Designing an antibody against a gelsolin-like protein

The target is a gelsolin-like domain-containing protein from Candidatus Lokiarchaeota archaeon, possibly represented here by a single domain.

Target sequence: MSMLEKQFLLFKIEEENEDFVEIEVEDGPIHMLLDKFFIFIIVDPEEKKIWIWHGENASIRKKFIAAQKAPEIRDNYGVDFKITAIDEGSEPSEFKKLVGL

The binder is an antibody Fv with two chains, VH and VL.

Starting sequences: VH: QVQLVESGGGVVRPGRSLRLSCAASGFSLFIRDMNWVRQAPGKGLEWVAYIDGFRGDKYYRDSVKGRFTISRDDSKNTLYLQMNSLRTEDTAVYYCARALLIVTFSYKKIDILSVWGLGTTVTVSS VL: DIVMTQSPLSLSVTPGEPASISCRSSQSIQDSYGKNYLDWYLQKPGHSPQLLIYLASNRASGVPDRFSGSGSGTEYTLKISRVEAEDVGVYYCMQTLEWPWTFGQGTKLEIK

Co-folded model of the target and the binder:
Amino acid sequence: MSMLEKQFLLFKIEEENEDFVEIEVEDGPIHMLLDKFFIFIIVDPEEKKIWIWHGENASIRKKFIAAQKAPEIRDNYGVDFKITAIDEGSEPSEFKKLVGL
Amino acid sequence: QVQLVESGGGVVRPGRSLRLSCAASGFSLFIRDMNWVRQAPGKGLEWVAYIDGFRGDKYYRDSVKGRFTISRDDSKNTLYLQMNSLRTEDTAVYYCARALLIVTFSYKKIDILSVWGLGTTVTVSS
Amino acid sequence: DIVMTQSPLSLSVTPGEPASISCRSSQSIQDSYGKNYLDWYLQKPGHSPQLLIYLASNRASGVPDRFSGSGSGTEYTLKISRVEAEDVGVYYCMQTLEWPWTFGQGTKLEIK
């Protein structure tokens, strides 16, 4: 019997079309899936938070696109979700706990 | 490992009811879009019902609308299909399926059915 | 309802040879941004369906690169560059542009 302590959705930006595609998170800490060249969106429904994580080498264009897309992702979950953008290397402690840093 | 297991199938006469369950393991149903798809003996796949993961919006194929109800209990990590007023044409193997999401450049949510259950058989005969 | 029509309905292929399956929709399943709402599934004998291709041309995780999808509008194709014994089963296309979501009738692939 598995107890699921945290329920997250993890999205990664696709290089060619800039869509955000959900990634299965089955094993291991989430931080191992994060990549410095990409932008990830993490939806934490229990805390009603959406994190936009910017890899340190992610392009400014991708950061802009992620900021525009996050509200549409939020609309699937509820308008009371807080969207927070963070940069690799400057992650707040709450985020670090979430992804296992 | 991610798994979906259906149960509650059986043999019933027309007009009766059945409740199918779909137990999820290795992931939470909370916030996930879920579907029922069926397959009549010797036939192809047919989409039946959908429930939105967070808002709970529901859609049904016309032939089951008003008779079937999709629902879920997040505390039990289980999806349900309540099937009332069953007809012989409802005879099928019933699968539950979990969607993965794509949010397109056009800000459209797209569901793709990436995880399928094992199926449970419903036979409606007089 | 959008009707999805597959051809052929049955296909017998010598191992190592290519296979091609067509799927036609009764109306365009491409949106105004160019996305093609067409997915492909394989149901192996005695198993549940499994996703192969999504949005016409994207391989799902774990799907071998011998599988490829193409098409737009109303015409879509699944190709297998070299058929293997494990590819036996029934292939379904499905559109997700409009409710109700609809499948093609299936294409059974067998080994000669």
């Amino acid at each position: 019997m598995s107890m699921l302590e945290k329920q997250f959705l993890l999205f990664k930006i696709e290089e060619e079309n800039e869509d955000f595609v959900e990634i299965e998170v089955e094993d291991g800490p989430i931080h191992m899936l994060l990549d410095k060249f990409f932008i990830f969106i993490i939806v934490d429904p229990e805390e009603k938070k959406i994190w936009i994580w910017h890899g340190e080498n992610a392009s400014i264009r991708k950061k802009f696109i992620a900021a525009q897309k996050a509200p549409e992702i939020r609309d699937n979950y509820g308008v009371d979700f807080k969207i927070t953008a963070i940069d690799e290397g400057s992650e707040p402690s709450e985020f670090k706990k979430l992804v296992g840093l | 490992q991610v798994q979906l297991v259906e149960s509650g199938g059986g043999v019933v006469r027309p007009g009766r009811s059945l409740r199918l369950s779909c137990a999820a393991s290795g992931f939470s149903l909370f916030i996930r879009d879920m579907n029922w798809v069926r397959q009549a003996p010797g036939k192809g796949l047919e989409w039946v019902a959908y429930i939105d993961g967070f808002r709970g919006d529901k859609y049904y194929r016309d032939s089951v609308k008003g008779r079937f109800t999709i629902s879920r209990d997040d505390s039990k990590n289980t999806l349900y299909l309540q099937m009332n007023s069953l007809r012989t044409e409802d005879t099928a193997v019933y699968y539950c399926a979990r969607a993965l999401l794509i949010v397109t450049f056009s800000y459209k949510k797209i569901d793709i059915l990436s995880v399928w259950g094992l199926g449970t058989t419903v036979t409606v005969s007089s | 309802d959008i009707v999805m029509t597959q051809s052929p309905l049955s296909l017998s292929v010598t191992p190592g040879e290519p296979a091609s399956i067509s799927c036609r929709s009764s109306q365009s399943i491409q949106d105004s941004y160019g996305k093609n709402y067409l997915d492909w599934y394989l149901q192996k004998p005695g198993h549940s369906p499994q996703l192969l291709i999504y949005l016409a041309s994207n391989r799902a995780s774990g799907v071998p690169d011998r599988f490829s999808g193409s098409g737009s509008g109303t015409e879509y194709t699944l190709k297998i560059s070299r058929v293997e014994a494990e590819d036996v089963g029934v292939y379904y296309c499905m559109q997700t542009l409009e409710w109700p979501w609809t499948f093609g009738q299936g294409t059974k692939l067998e080994i000669k």

The target's site combines strands carrying Leu9, Phe11 and Phe20 through Glu22, a helix carrying Lys69, Glu72, Ile73, Asn76 and Tyr77, and loops carrying Gln7, Asp19, Glu24, Pro45 and Phe81. Binder residues are marked VH or VL, and all others belong to the target. Numbering is sequential along each chain.

Every structure and every effect on binding below is computed from a model of the interface, not measured. Each variant is compared with the parent sequence, meaning the best design up to that point.

1. VH Leu101, in CDR-H3, rests against Phe11 and hydrogen-bonds to Glu22 through its backbone. Is binding worse or better with VH Leu101Arg? Prediction: Neither; it is about the same, and the parent sequence stays. Arginine keeps those contacts and adds a hydrogen bond to Tyr77. Its long hydrocarbon stem probably stands in for leucine.

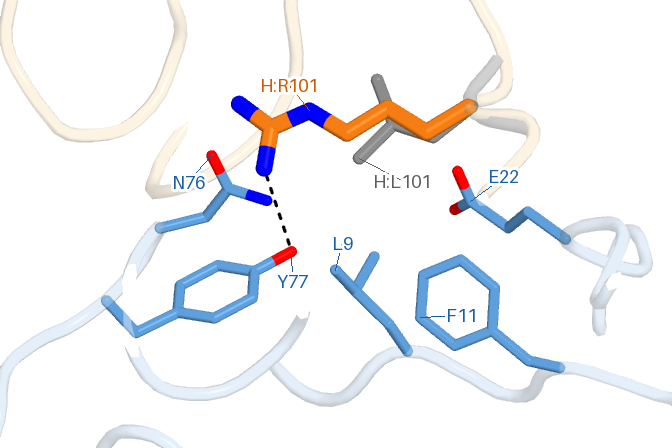
VH Leu101Arg is shown with the old side chain gray, the new one orange, and target residues including Phe11, Glu22 and Tyr77 blue. Throughout, dashed lines are the polar contacts of just the one model drawn; the text goes by what most predictions agree on, which may be fewer bonds.

2. VH Phe27, in CDR-H1, has no consistent contact with the target. What is the verdict on VH Phe27Trp? Prediction: Neutral, so the change is not kept. Tryptophan finds no lasting partner either, suggesting that a larger ring has little to offer here.

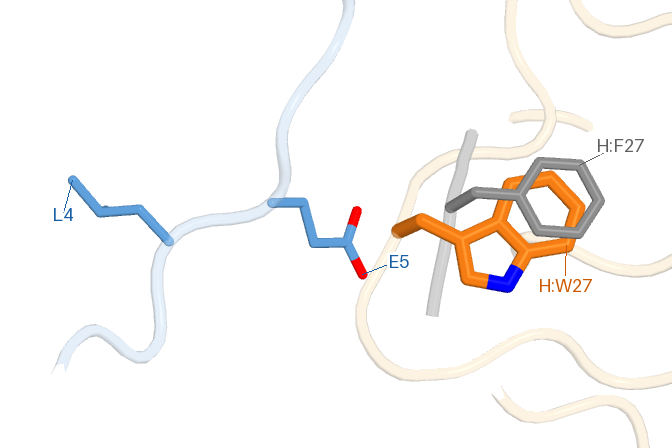
VH Phe27Trp is shown with target Leu4 and Glu5.

3. VH Arg32, in CDR-H1, lies against Leu9 and forms a salt bridge with Glu22. What is the likely effect of VH Arg32Ser? Prediction: Likely a loss in binding, so arginine stays. The variant cannot be placed reliably on the target, leaving its contacts unknown. Serine plausibly lacks both the reach and the charge to pair with Glu22.

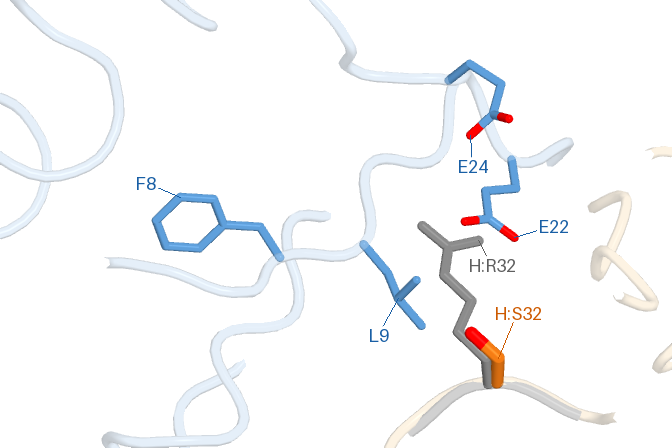
VH Arg32Ser is overlaid on the parent's pose, with target Leu9, Glu22 and Glu24.

4. VH Phe27 remains without a regular partner on the target. How would VH Phe27Leu alter the binder's engagement? Prediction: It leaves engagement essentially unchanged and is set aside. Leucine only grazes Glu24. With larger and smaller hydrophobic residues both tolerated, this position seems to contribute little directly.

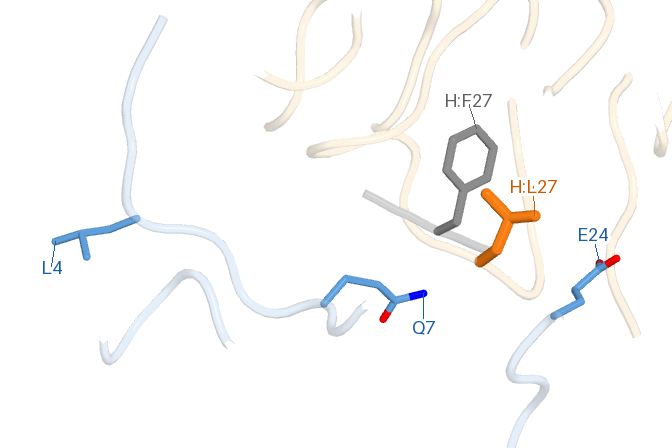
VH Phe27Leu appears with target Leu4, Gln7 and Glu24.

5. VH Phe105, in CDR-H3, leans on Lys69 while its backbone hydrogen-bonds to Asp19. Does VH Phe105Tyr tighten or loosen the complex? Prediction: Neither, and the parent sequence stands. Tyrosine makes the same contacts, and its added hydroxyl apparently finds nothing useful to do.

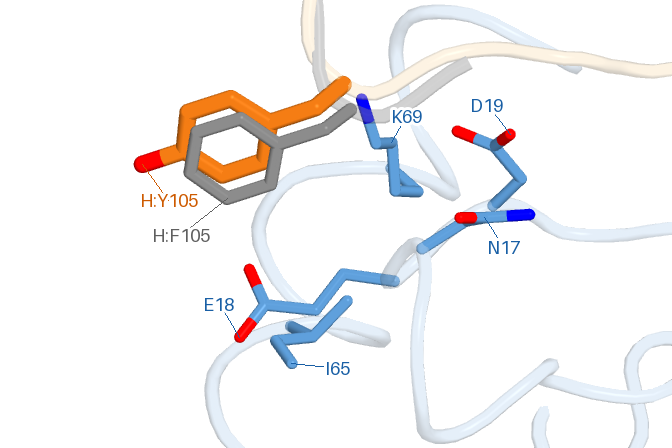
VH Phe105Tyr appears with target Asp19, Ile65 and Lys69.

6. VH Ser28, in CDR-H1, touches Gln7 and hydrogen-bonds to it. Is binding worse or better with VH Ser28His? Prediction: Neither, so serine stays. Histidine sits against Leu4 and Gln7 but gives up the hydrogen bond, which may be a roughly even trade.

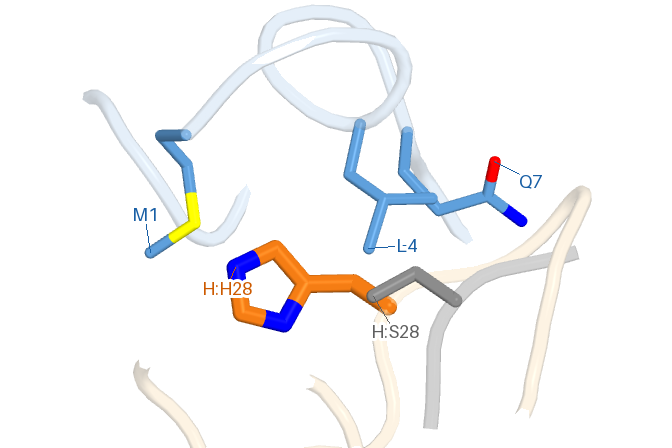
VH Ser28His is drawn with target Met1, Leu4 and Gln7.

7. VH Thr104, in CDR-H3, contacts Asp19, and its backbone hydrogen-bonds to Lys69. What is the verdict on VH Thr104Lys? Prediction: Detrimental, and the change is dropped. No dependable model of the bound variant emerges, so contacts cannot explain the loss.

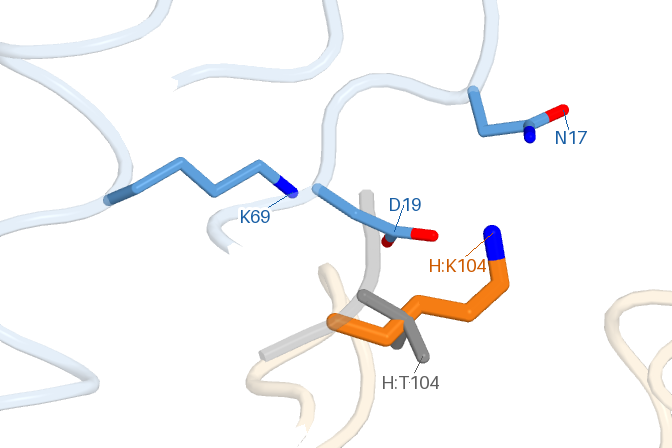
VH Thr104Lys is drawn with target Asn17, Asp19 and Lys69.

8. VH Tyr107, in CDR-H3, lies against Lys69 and Glu72 on the target's helix. What is the likely effect of VH Tyr107Gly? Prediction: Likely a large gain in binding, and this variant becomes the parent sequence. With the ring gone, the backbone at this position hydrogen-bonds to Glu72. Glycine's small size and flexibility may let the loop settle against the helix in a way that tyrosine obstructs.

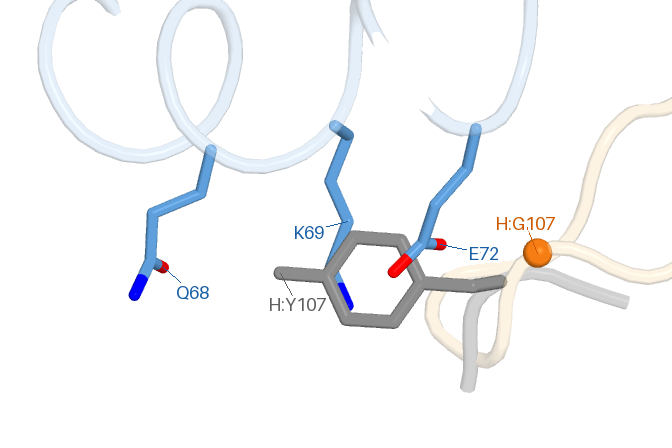
VH Tyr107Gly is shown with target Gln68, Lys69 and Glu72.

9. VH Phe105 now touches Ile65 and Lys69, with backbone hydrogen bonds to Asp19 and Lys69. How would VH Phe105Ser alter engagement? Prediction: It leaves engagement about the same and is not carried forward. Serine contacts Glu18 instead and keeps both hydrogen bonds, which suggests that the backbone matters more here than the ring.

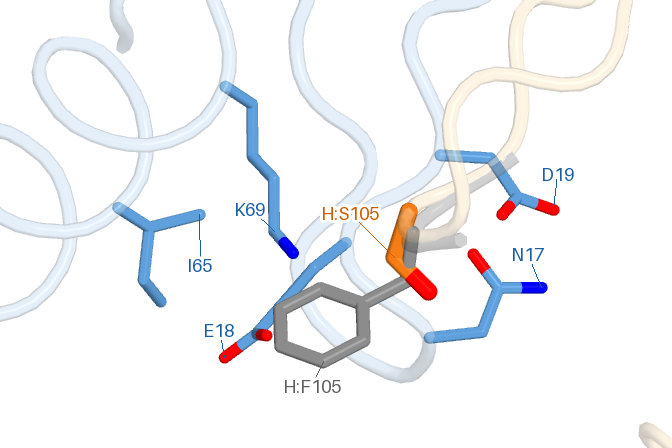
VH Phe105Ser is shown with target Glu18, Asp19, Ile65 and Lys69.

10. VH Val103, in CDR-H3, touches Ile73 and pairs backbone to backbone with Phe20. Does VH Val103Ile tighten or loosen the complex? Prediction: It tightens the complex and joins the parent sequence. Isoleucine preserves both contacts and also reaches Phe11. Its extra carbon probably fills hydrophobic space, while it retains the beta branching that suits an extended backbone.

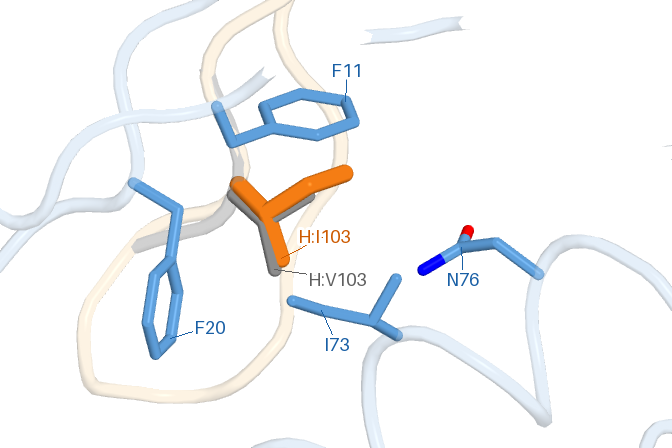
VH Val103Ile appears with target Phe11, Phe20 and Ile73.

11. VH Arg32 still meets Leu9 and forms its salt bridge with Glu22. Is binding worse or better with VH Arg32Ile? Prediction: Worse, so arginine is retained. Isoleucine only brushes those two residues, and VH Arg98 moves its salt bridge from Glu24 to Glu22. Together with the serine result, this points to a need for a long, positive side chain.

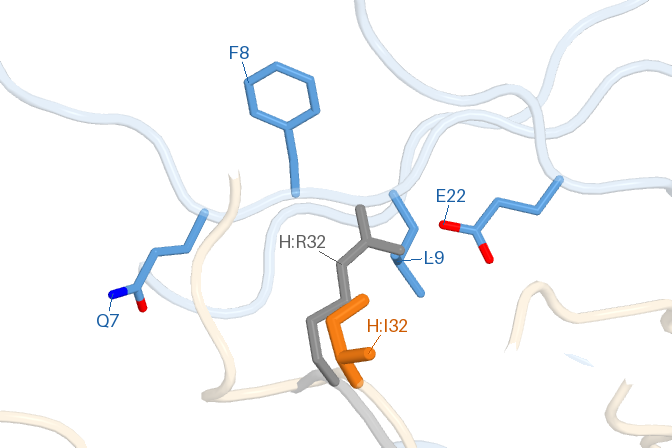
VH Arg32Ile appears with target Leu9 and Glu22.

12. VH Phe54, in CDR-H2, sits against Tyr77 and Phe81. What is the verdict on VH Phe54Ile? Prediction: Beneficial, and the change is carried forward. Isoleucine keeps both aromatic partners and adds Pro45. Among other adjustments, VH Ile31 gains Gln7 and Phe8, while VH Phe30 leaves Pro45. A compact, branched side chain may fit this hydrophobic patch better than a flat ring.

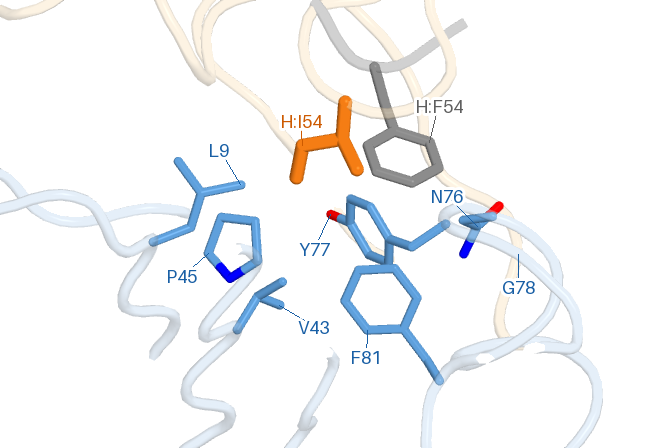
VH Phe54Ile is drawn with target Pro45, Tyr77 and Phe81.

13. In CDR-H3, VH Ile102 touches Asp19 and Val21, while VH Phe105 touches Glu18 and Ile65 and bonds to Asp19 through its backbone. What is the likely effect of VH Ile102Tyr + Phe105Leu? Prediction: Likely a large loss in binding, so neither is kept. Tyrosine adds hydrogen bonds to Asn17 and Asp19, and leucine shifts its packing to Lys69. Elsewhere, VH Ile54 loses Phe81, VH Arg55 loses Tyr77 and VH Leu101 loses Leu9. The lost packing may outweigh the new bonds, but neither change can be blamed alone.

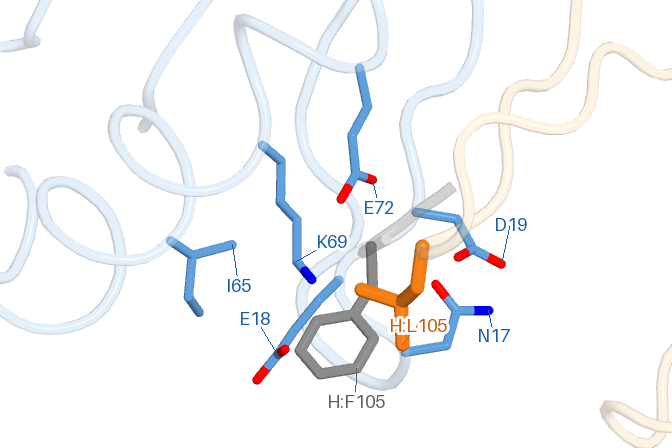
VH Phe105Leu is drawn with target Glu18, Asp19, Ile65 and Lys69.

14. VH Ile31, in CDR-H1, nestles among Gln7, Phe8, Leu9 and Pro45. How would VH Ile31Asn alter engagement? Prediction: It weakens engagement, and isoleucine stays. Of those partners, asparagine holds only Pro45. A polar amide is probably a poor match for this largely nonpolar surface.

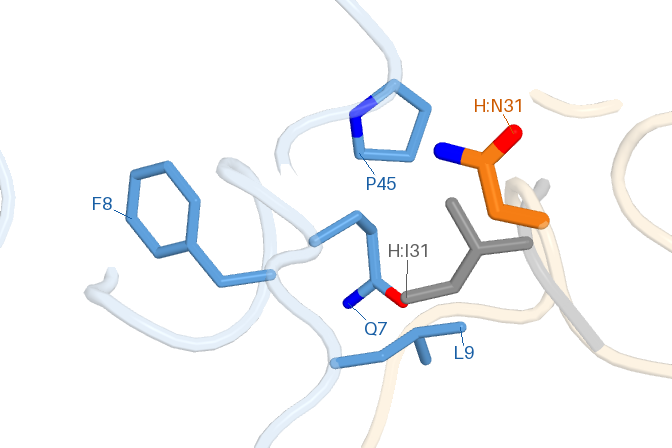
VH Ile31Asn is shown with target Gln7, Phe8, Leu9 and Pro45.

15. In CDR-H3, VH Leu100 rests on Glu22, and VH Thr104 now only skims Asp19. Does VH Leu100Tyr + Thr104Arg tighten or loosen the complex? Prediction: Neither, and the parent sequence stands. Tyrosine contacts Glu22 and Glu24 and hydrogen-bonds to the Glu22 backbone, while arginine scarcely reaches Glu18 and Asp19. The two effects may be small or may cancel, so the earlier lysine result does not establish a rule against positive charge at VH position 104.

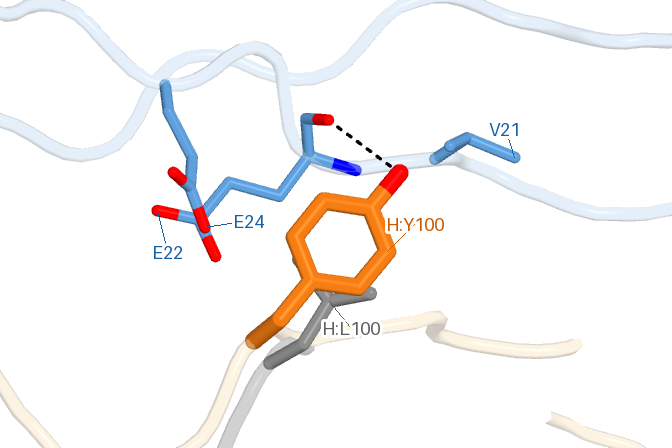
VH Leu100Tyr is shown with target Val21, Glu22 and Glu24.

16. VH Phe30, in CDR-H1, makes only glancing contact with Gln7, and VH Phe105 still meets Glu18, Ile65 and Asp19. Is binding worse or better with VH Phe30Leu + Phe105Glu? Prediction: Better, and both enter the parent sequence. Leucine settles against Gln7. Glutamate keeps the backbone bond to Asp19 and touches Glu18 despite their like charges. Improved packing at Gln7 could outweigh that repulsion, but neither change is tested alone.

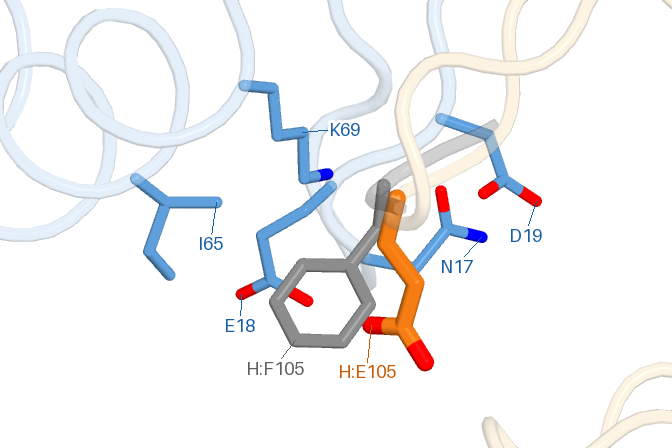
VH Phe105Glu appears with target Glu18, Asp19, Ile65 and Lys69.

17. VH Ile103 contacts Phe11, Ile41 and Ile73 and pairs with the Phe20 backbone. What is the verdict on VH Ile103Leu? Prediction: Detrimental, so isoleucine remains. Leucine keeps all of these and adds packing against Phe20, so its contacts do not account for the loss. The beta branching shared by valine and isoleucine may better support the loop's shape.

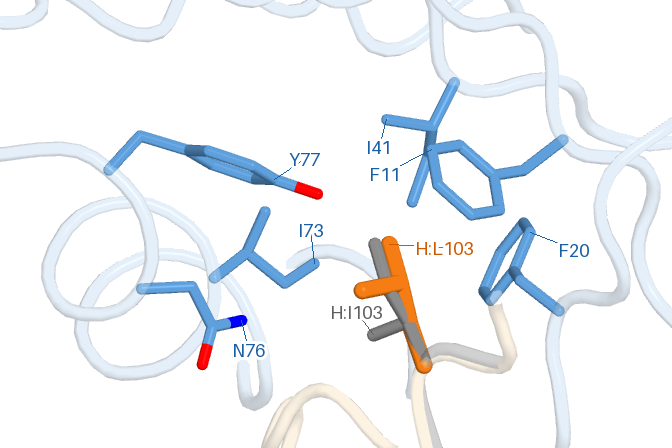
VH Ile103Leu appears with target Phe11, Phe20, Ile41 and Ile73.

18. VH Ile54 lies against Pro45, Tyr77 and Phe81, and the backbone of VH Gly107 now hydrogen-bonds to Asn76. What is the likely effect of VH Ile54Asn + Gly107Ser? Prediction: Likely a large loss in binding, and both are dropped. Asparagine bonds to the Asn76 backbone and keeps Tyr77 but loses Pro45 and Phe81, while serine bonds to Glu72. The binder shifts, and VH Ile31 loses Gln7 and Phe8. Reduced hydrophobic packing, crowding at the helix, or both could be responsible.

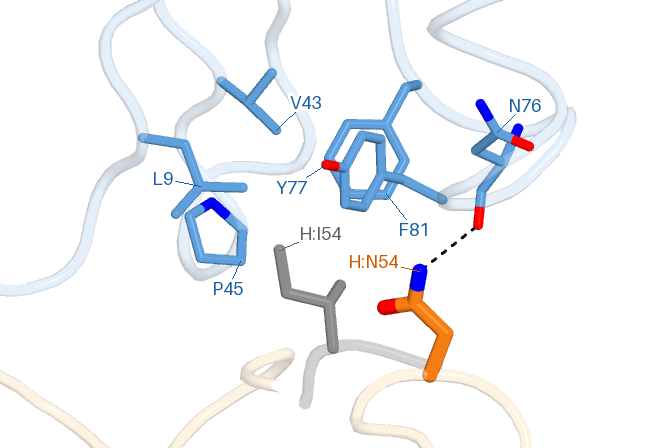
VH Ile54Asn is drawn with target Pro45, Asn76, Tyr77 and Phe81.

The best design overall is variant 16, carrying VH Phe30Leu + Phe54Ile + Val103Ile + Phe105Glu + Tyr107Gly, with VL unchanged. It is predicted to bind far better than the starting design, and its interface is modelled with confidence.

Final sequences: VH: QVQLVESGGGVVRPGRSLRLSCAASGFSLLIRDMNWVRQAPGKGLEWVAYIDGIRGDKYYRDSVKGRFTISRDDSKNTLYLQMNSLRTEDTAVYYCARALLIITESGKKIDILSVWGLGTTVTVSS VL: DIVMTQSPLSLSVTPGEPASISCRSSQSIQDSYGKNYLDWYLQKPGHSPQLLIYLASNRASGVPDRFSGSGSGTEYTLKISRVEAEDVGVYYCMQTLEWPWTFGQGTKLEIK

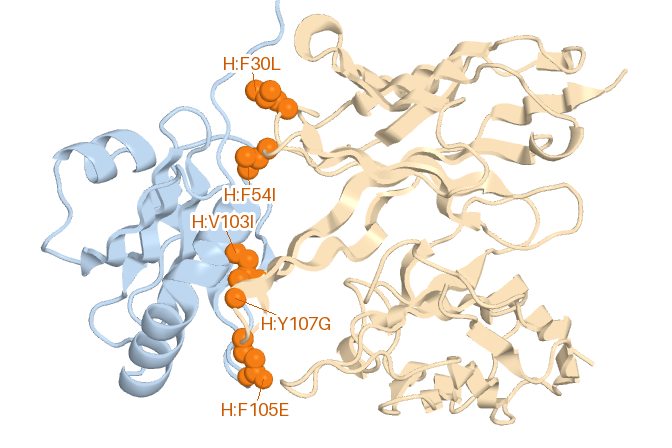
The whole final complex shows the target in pale blue, the binder in pale orange, and side chains that differ from the start as orange spheres.

For this target, the predictions favor a CDR-H3 that runs along the target's strand, with the backbones of VH Leu101 and VH Ile103 bonded to Glu22 and Phe20 respectively. They favor isoleucine at three hydrophobic contacts: VH 31 against Phe8, Leu9 and Pro45; VH 54 against Pro45, Tyr77 and Phe81; and VH 103 against Phe11, Ile41 and Ile73. They also favor glycine at VH 107 beside the helix, and arginine at VH 32 opposite Glu22.

Further modelled contacts come from positions never varied. VH Arg98 and VL Lys35 form salt bridges with Glu24 and Asp19 respectively, while VH Arg55 and VH Lys109 meet the helix. VH positions 27, 28, 101 and 105 tolerate the single changes tried, and VH Leu30 and VH Glu105 are supported only as a pair.

The predictions argue against short, uncharged residues at VH 32, asparagine at VH 31, leucine at VH 103, lysine at VH 104 and tyrosine at VH 107. They also disfavor VH Ile102Tyr + Phe105Leu and VH Ile54Asn + Gly107Ser, both of which gain hydrogen bonds while giving up hydrophobic packing.